The starting design is a helical minibinder of 71 residues that lays its third helix across a SLAP domain-containing protein from Alkalibacillus. None of the binders described here has been made or assayed, so every structure and every effect on binding is a computed prediction.

Target sequence: MQKLVYERNWENNLAEKDRNYIEEIFDNLSFDHSRKVDFTYLWQAINHRDDLLVTAIVHNLSGEDVLFNETVVEYVGVAKNQFSLPVTLNAHTSMPWTFIFPSYKSAEKVSELVAPELE

Starting binder sequence: MSEILEKIESILEEMEETKDSEEFEKLAKQAKELIQKYVSENGGKDADIQELHVEKIILIQKHEKELEEKQ

A model of the two together, with the target as the first chain:
């Protein structure tokens, strides 16, 4: 059974409506269990420095713990970067996170996140 | 950029520079309170506050790892 958790300090950023939105999205997901790690898009924005911020739920769909350590994450056809998440993602656990892609200049389009190294 | 965002950024710079664990924890609490105030007034989807929040989490994790390595 997949469980939604929040990083210990993440809650400081959430308005109540955003938490409800995340939980509603999570409660209605169907998972593709052929993948070890998957992502569910929540929202994106561009900050004043032209960095692209993509906020998504990260899912560990496997029966083993997963650590993002300098791990490539691609926003397909848009950008990619390496990320180290602050916690190990336990088996069957999902967690929201914001992925930052610096120096983004292309038109805003919605895509999907993938972590090829963890497939 | 709002005055609250500038203040949070300044606190994060001080957190990165300080070597005193007690001062670090005081600054982290101050940043947390300002982030909560900004989110209550502006929502949590603002890109600038999301970036600062991620930076704060990374600084806290680095600080905790450094404390573990010393003892």
């Amino acid at each position: 059974m997949q469980k939604l958790v929040y990083e210990r300090n993440w809650e400081n950023n959430l308005a109540e409506k955003d938490r409800n939105y995340i939980e509603e999205i999570f409660d209605n997901l169907s998972f593709d269990h052929s993948r070890k790690v998957d992502f569910t898009y929540l929202w994106q924005a561009i900050n004043h420095r032209d960095d692209l911020l993509v906020t998504a739920i990260v899912h560990n769909l496997s029966g083993e713990d997963v650590l993002f350590n300098e791990t490539v994450v691609e926003y397909v056809g848009v950008a990619k970067n390496q990320f180290s998440l602050p916690v190990t993602l336990n088996a069957h656990t999902s967690m929201p996170w914001t992925f930052i892609f610096p120096s983004y200049k292309s038109a805003e389009k919605v895509s999907e996140l993938v972590a090829p190294e963890l497939e | 950029m709002s005055e609250i965002l500038e203040k949070i950024e300044s606190i994060l710079e001080e957190m990165e520079e300080t070597k005193d664990s007690e001062e670090f924890e005081k600054l982290a609490k101050q940043a947390k309170e300002l982030i909560q105030k900004y989110v209550s007034e502006n929502g949590g989807k603002d890109a600038d506050i999301q970036e600062l929040h991620v930076e704060k989490i990374i600084l806290i994790q680095k600080h905790e790892k450094e404390l573990e390595e010393k003892q």

At the beginning of helix 3, binder A47 rests on the target's strand residues A45 and N47, while binder D48, Q50 and E51 make polar contacts nearby. Further along, binder V54 meets target I100, binder H53 and I57 lie against the target helix bearing N9 and W10, and binder E64 pairs with target R8. Helix 2 of the binder flanks target N12 and N13, and the loop after it reaches target D18 and W43. Each mutant is compared with the template, the best design so far, which at first is this one.

The swap E51->V is predicted to weaken binding. In the template, this glutamate hydrogen-bonds to target N47, forms a salt bridge with target R49 and touches target I100, although it also lies near the like charge of target D51. Valine removes that repulsion but can make neither polar bond, which may be the greater cost. The mutant cannot be placed reliably on the target, so its own contacts are unknown.

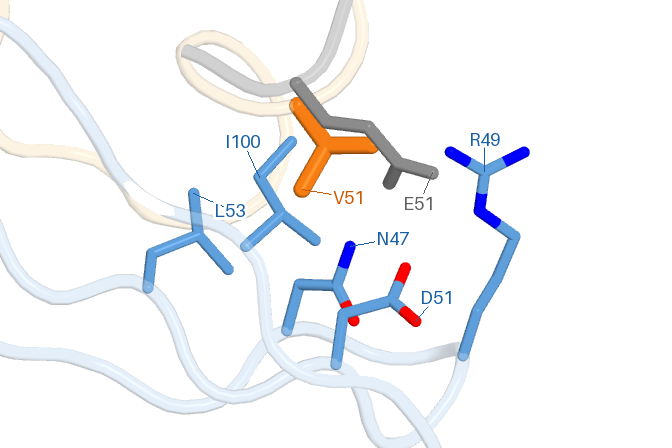
Binder E51->V, with the old side chain in gray, the new one in orange, and target N47, R49, D51, L53 and I100 in blue. Throughout, dashed lines are the polar contacts of just the one model drawn; the text goes by what most predictions agree on, which may be fewer bonds.

With K32->M/Q36->M/E51->V, predicted affinity falls. Binder K32 and Q36, both in helix 2, lie against target N12 in the template. Methionines offer similar reach with less polarity, but they do not make up for the valine at 51, and no dependable bound arrangement emerges. Their separate effects cannot be read from this mutant.

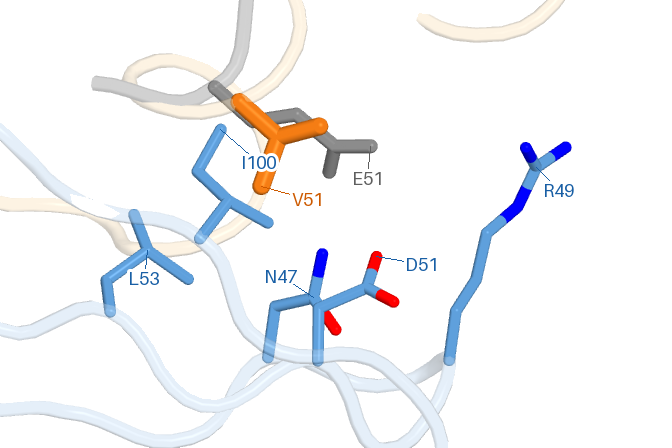
The E51->V swap of the triple mutant, beside target N47, R49, D51 and I100.

The combination M1->F/A47->Y/K56->R is computed to be unfavorable. Binder M1 only grazes target H48, as binder K56 does target N12, whereas A47 sits directly on a target strand. A tyrosine ring in the space of a methyl group could hold the helix away from that strand. This is a plausible cause, but there are three swaps and no trustworthy model of the complex.

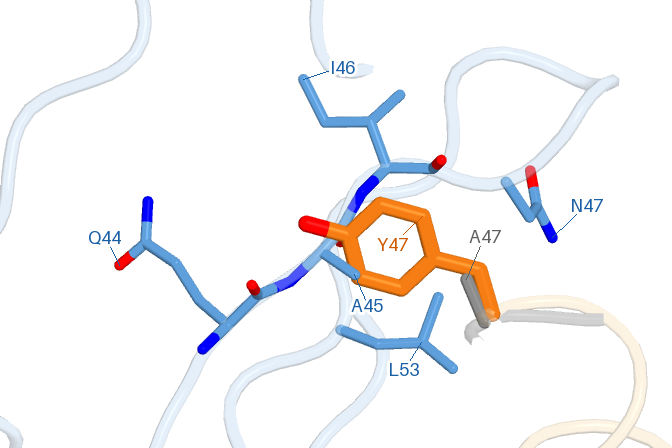
Binder A47->Y, overlaid on the template's pose, with target Q44, A45, I46, N47 and L53.

Predicted affinity falls for G44->S/K45->V/D48->N. In the template's loop, G44 brushes target N13 and D18, and K45 lies along target D18 and W43. Binder D48 hydrogen-bonds to both the backbone and the side chain of target H48. Valine lacks the reach and charge of lysine, and asparagine exchanges an accepting oxygen for a donor group. Either change might matter, as might the lost flexibility of glycine, but the mutant's placement is too uncertain to tell.

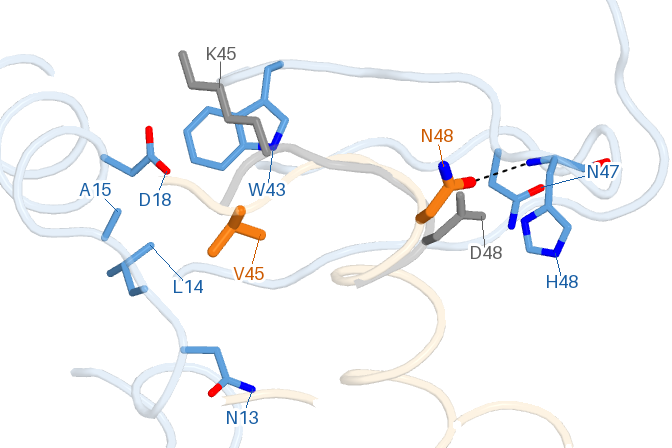
Binder K45->V and D48->N among target residues including D18, W43, N47 and H48.

E51->I is computed to be unfavorable. Isoleucine offers more hydrocarbon than valine to nearby target I100, yet the binder again finds no well-defined position. Extra nonpolar surface seems a poor exchange for a side chain that can hydrogen-bond to target N47.

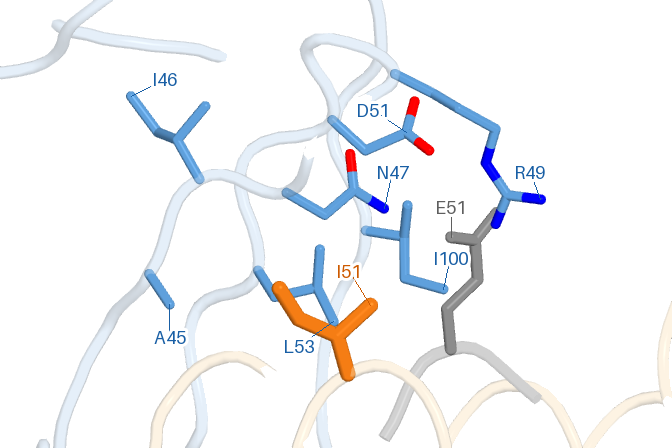
Binder E51->I near target N47, R49, D51, L53 and I100.

I35->V leaves predicted affinity about the same. The isoleucine in helix 2 touches target N12 and N13, and valine, one carbon smaller, keeps only N13. Elsewhere, binder H53 gains a hydrogen bond to the backbone of target W10 and binder Q61 gains one to target E7, while binder I57 loses contact with target P86. These shifts appear to cancel, and the swap is not carried forward.

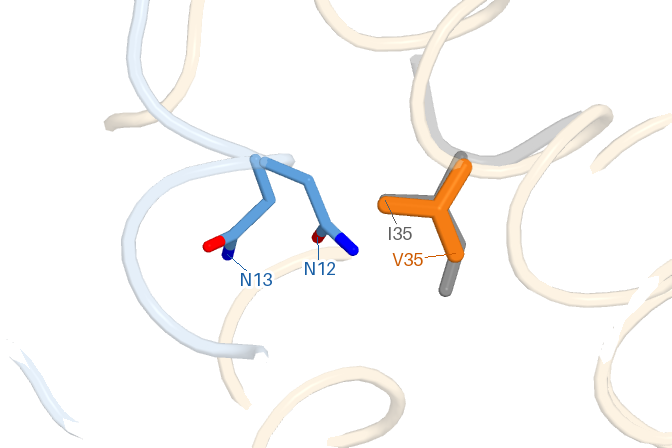
Binder I35->V beside target N12 and N13.

A47->S is predicted to weaken binding. Serine adds just a hydroxyl to the methyl group that rests on target A45 and N47, but the complex can no longer be modelled with confidence. The site may be too tight for even one more atom, or the hydroxyl may shed water without finding a partner.

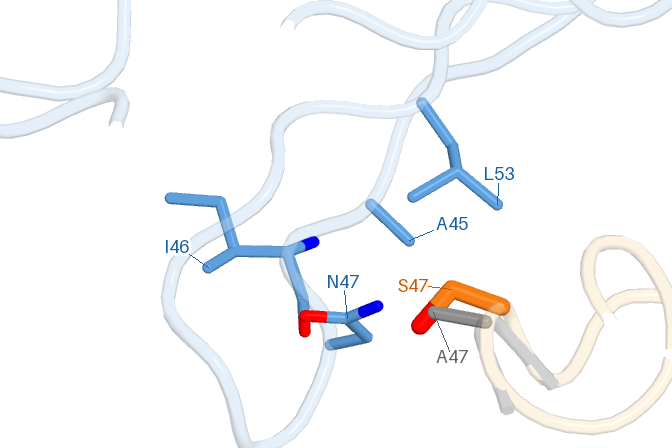
Binder A47->S, superimposed on the template's pose, with target A45, I46, N47 and L53.

For I35->V/K45->M/I57->N, predicted affinity falls. The valine at 35 makes little difference alone, which directs suspicion to the other two swaps. Methionine removes the positive charge beside target D18. Asparagine puts a polar amide where binder I57 lies among target E7, N9, W10, P86 and W97, a patch whose rings should suit hydrocarbon. Without a reliable structure, the loss cannot be divided between them.

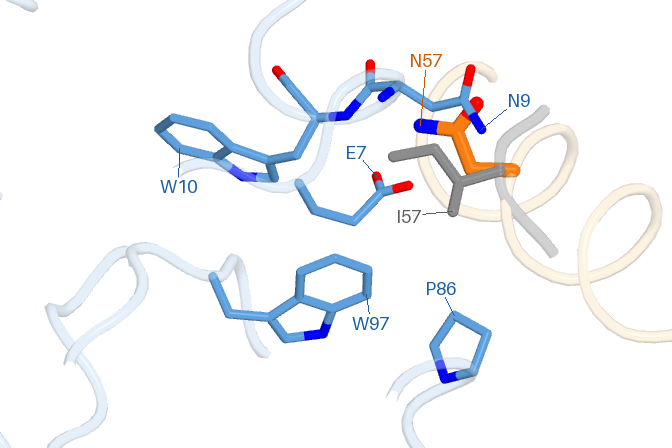
Binder I57->N with target E7, N9, W10, P86 and W97.

The mutant Q50->N/H53->N/I57->F is computed to be unfavorable. In the template, Q50 hydrogen-bonds to target T55 and T98, and H53 to target N13 and the backbone of N9. The shorter asparagines may fail to reach these partners, and phenylalanine may crowd the target tryptophans around binder position 57. No convincing bound position is found, so each explanation remains tentative.

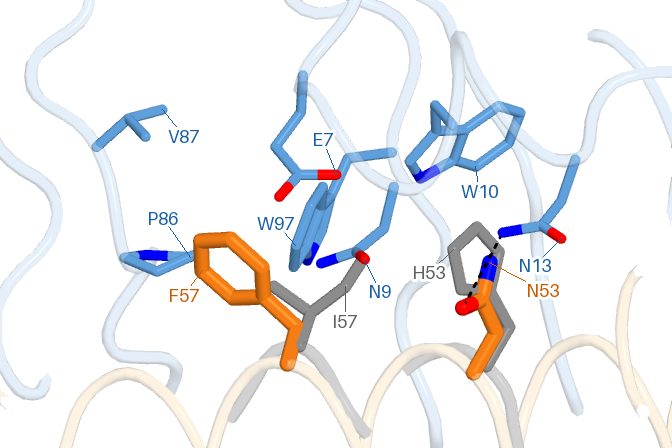
Binder I57->F and H53->N with target residues including N9, W10, N13, P86 and W97.

With E51->L, predicted affinity falls. Leucine generally suits a helix better than valine or isoleucine, yet it too leaves the binding geometry unresolved. Poor helix formation is therefore an unlikely common cause. What all three lack is a polar group to offer the target around N47 and R49.

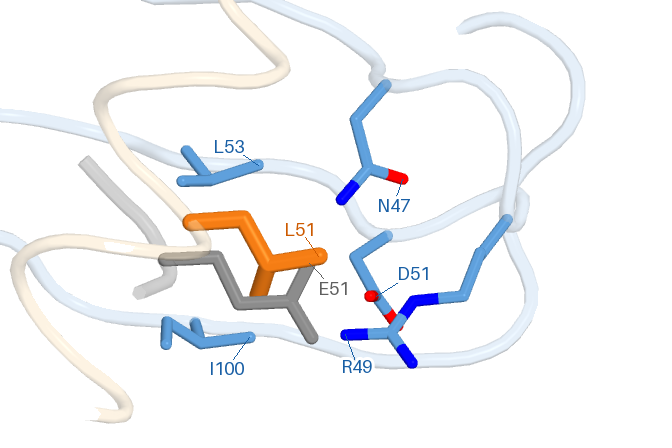
Binder E51->L facing target N47, R49, D51, L53 and I100.

Q36->Y/E51->S/I57->V is computed to be roughly neutral. Serine gives up the salt bridge to target R49, but it keeps the hydrogen bond to target N47, touches target L53 and brings no negative charge near target D51. Binder Y36 loses the contact with target N12 and only skims N13, while V57 retains target N9 and W97. Binder K32 and H53 gain hydrogen bonds, and Q50 loses its bond to target T55. In this company the salt bridge is dispensable, which suggests that the bond to N47 may matter more. The template is unchanged.

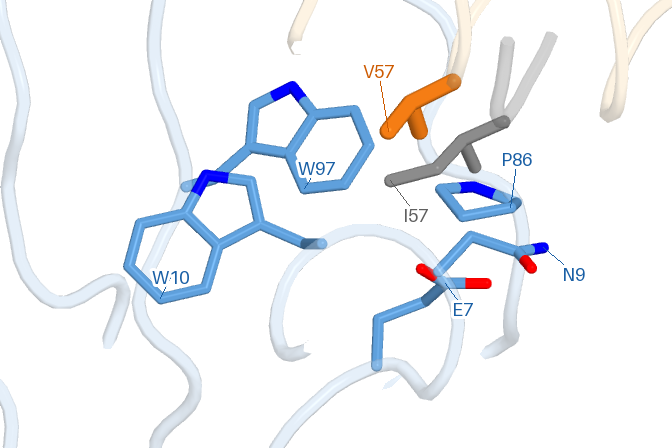
The I57->V swap of the triple mutant, with target E7, N9, W10, P86 and W97.

E51->D is predicted to weaken binding. Aspartate keeps the charge of glutamate on a chain one carbon shorter, and it yields no dependable complex. Length alone is an incomplete explanation, since serine is shorter still. Perhaps the carboxylate is now badly placed for target N47 and R49 while still being repelled by target D51.

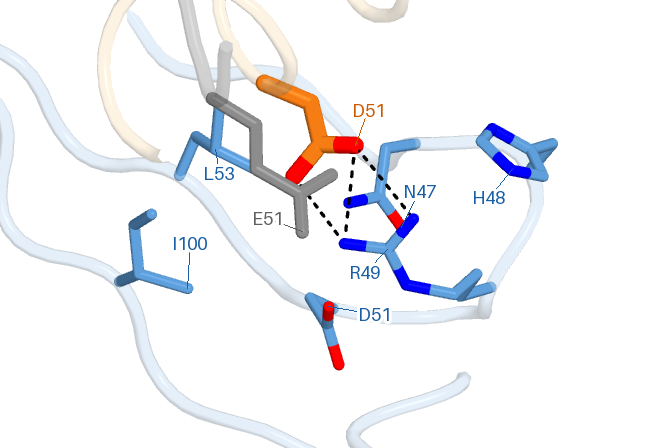
Binder E51->D near target N47, H48, R49 and D51.

Predicted affinity falls with D48->Y. The compact aspartate engages both the backbone and the ring of target H48. Tyrosine carries its single hydroxyl much farther out and probably cannot reproduce that arrangement, though where this mutant would sit is uncertain.

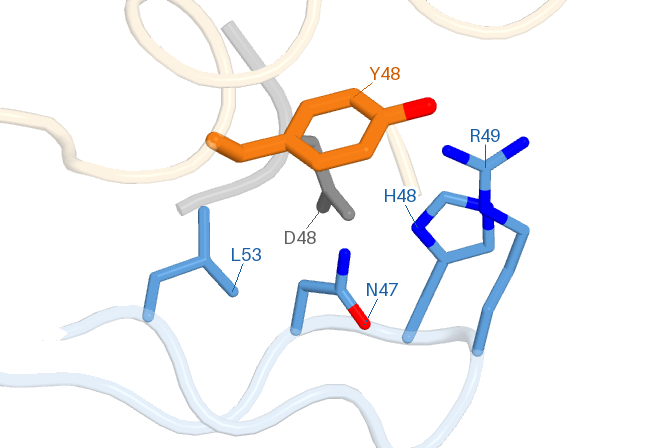
Binder D48->Y beside target N47, H48, R49 and L53.

The swap A47->V is computed to be unfavorable. Valine brings two more methyl groups to the contact with target A45 and N47, and the binder has no settled placement. An aromatic, a polar and an aliphatic replacement have now each appeared in a mutant with lower predicted affinity, and all are larger than alanine.

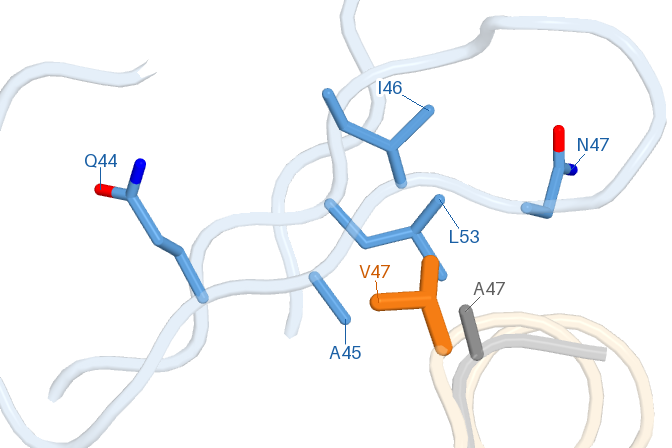
Binder A47->V, laid onto the template's pose, with target Q44, A45, I46, N47 and L53.

With A47->G, predicted affinity rises sharply. Glycine itself makes only glancing contact with target A45, I46, N47 and L53, and the gains appear elsewhere. Binder D48 now rests against target N47, V54 reaches target T98, and Q36 hydrogen-bonds to the backbone of target N12, although I57 loosens from target P86. The likely reading is that even alanine's methyl group acts as a wedge, and that removing it lets the binder seat more closely. Glycine usually costs helix stability, but that cost may be small near the start of a helix. This mutant becomes the template.

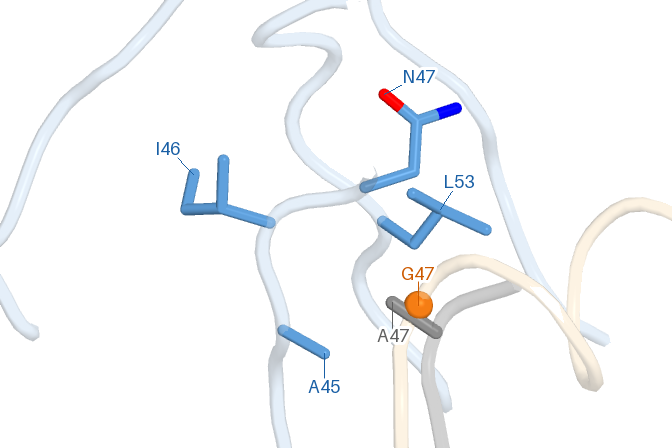
Binder A47->G against target A45, I46, N47 and L53.

I60->R is predicted to weaken binding greatly. In the new template, this helix 3 isoleucine lies against target N9. Arginine replaces a compact nonpolar contact with a long, positive side chain near target R8, so crowding and charge repulsion are both possible. No reliable complex is available to distinguish them.

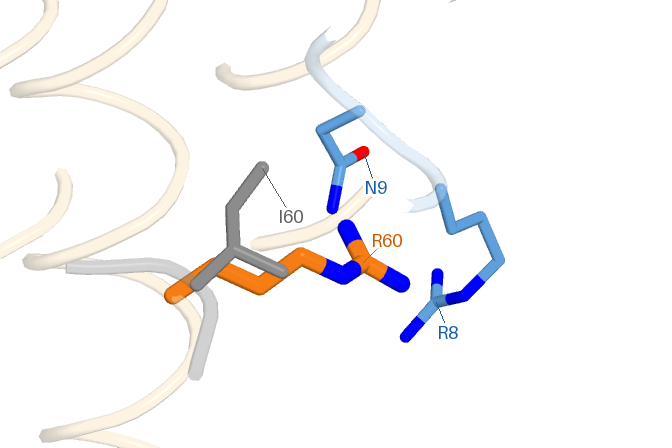
Binder I60->R, overlaid on the template's pose, with target R8 and N9.

For E9->A, predicted affinity falls. This binder position is in helix 1, and neither side chain makes a lasting contact with the target. Two contacts disappear elsewhere, those of binder E51 with target I100 and binder V54 with target W97. The contacts do not explain how the swap causes this, and E9 is retained.

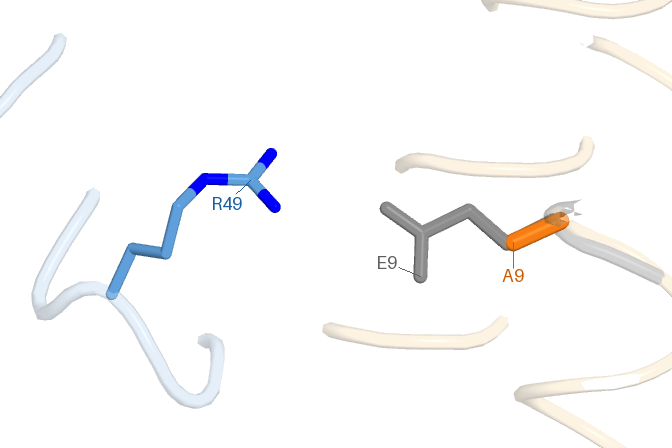
Binder E9->A, shown with target R49.

K45->R/H53->K/K56->F is computed to be favorable. Arginine preserves what K45 does in the current template, lying along target D18 and W43 and forming a salt bridge with D18. Binder K53 gives up the histidine's contact with target W10 but stays on target N13, now hydrogen-bonding to its backbone. Binder F56 settles against target N9, which the lysine scarcely reached, while V54 loses contact with target W97. The broad phenylalanine ring and the new backbone bond are both plausible sources of the gain, but no swap is tested alone. All three join G47 in the template.

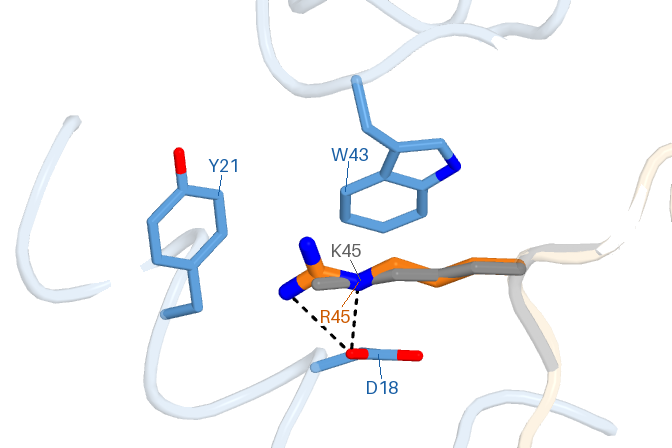
Binder K45->R with target D18, Y21 and W43.

I57->V is predicted to strengthen binding. Isoleucine touches target N9, W10, P86 and W97, and valine exchanges P86 for target E7 while keeping the rest. Its neighbors gain as well: binder V54 and I58 close onto target W97, and I60 onto target N9. A slightly smaller hydrophobic side chain seems to let this stretch of helix fit more snugly. The same swap was part of a neutral mutant of the starting design, so its benefit may depend on the surrounding residues. It is carried forward.

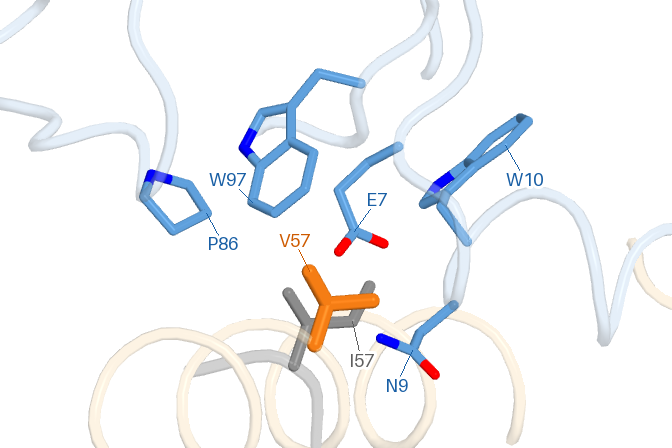
Binder I57->V among target E7, N9, W10, P86 and W97.

The best design overall carries K45->R/A47->G/H53->K/K56->F/I57->V. Its predicted affinity is far above that of the starting design, and its interface is modelled with confidence.

Final binder sequence: MSEILEKIESILEEMEETKDSEEFEKLAKQAKELIQKYVSENGGRDGDIQELKVEFVILIQKHEKELEEKQ

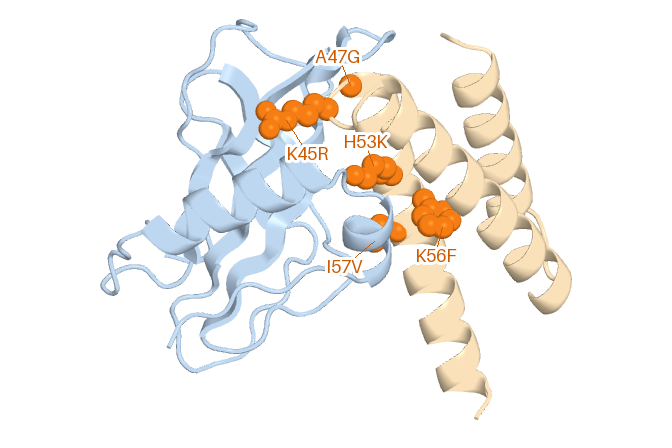
The whole final complex, with the target in pale blue, the binder in pale orange, and the side chains that differ from the start as orange spheres.

For this target, the predictions favor a helix that can lie close against the strands. Binder position 47 does best as glycine, the one swap with a large predicted gain. Around it, the favored side chains are polar and matched to their partners: D48 for target H48, Q50 for target T55 and T98, and E51 for target N47 and R49, with serine tolerated at 51 in one combination.

Farther along the helix, the predictions favor modest hydrophobic side chains, with binder V54, V57 and I58 gathered around target W97 and I60 against target N9. Binder R45 at target D18 and W43, K53 at target N13 and the aromatic F56 at target N9 are supported as a group. Binder Q36 and E64 add polar links to target N12 and R8, although neither is tested alone.

The predictions argue against enlarging binder position 47, placing an aliphatic residue or aspartate at 51, or using tyrosine at 48, arginine at 60 or alanine at 9. Asparagine and phenylalanine at 57, and uncharged residues at 45, are also suspect, but they appear only alongside other swaps.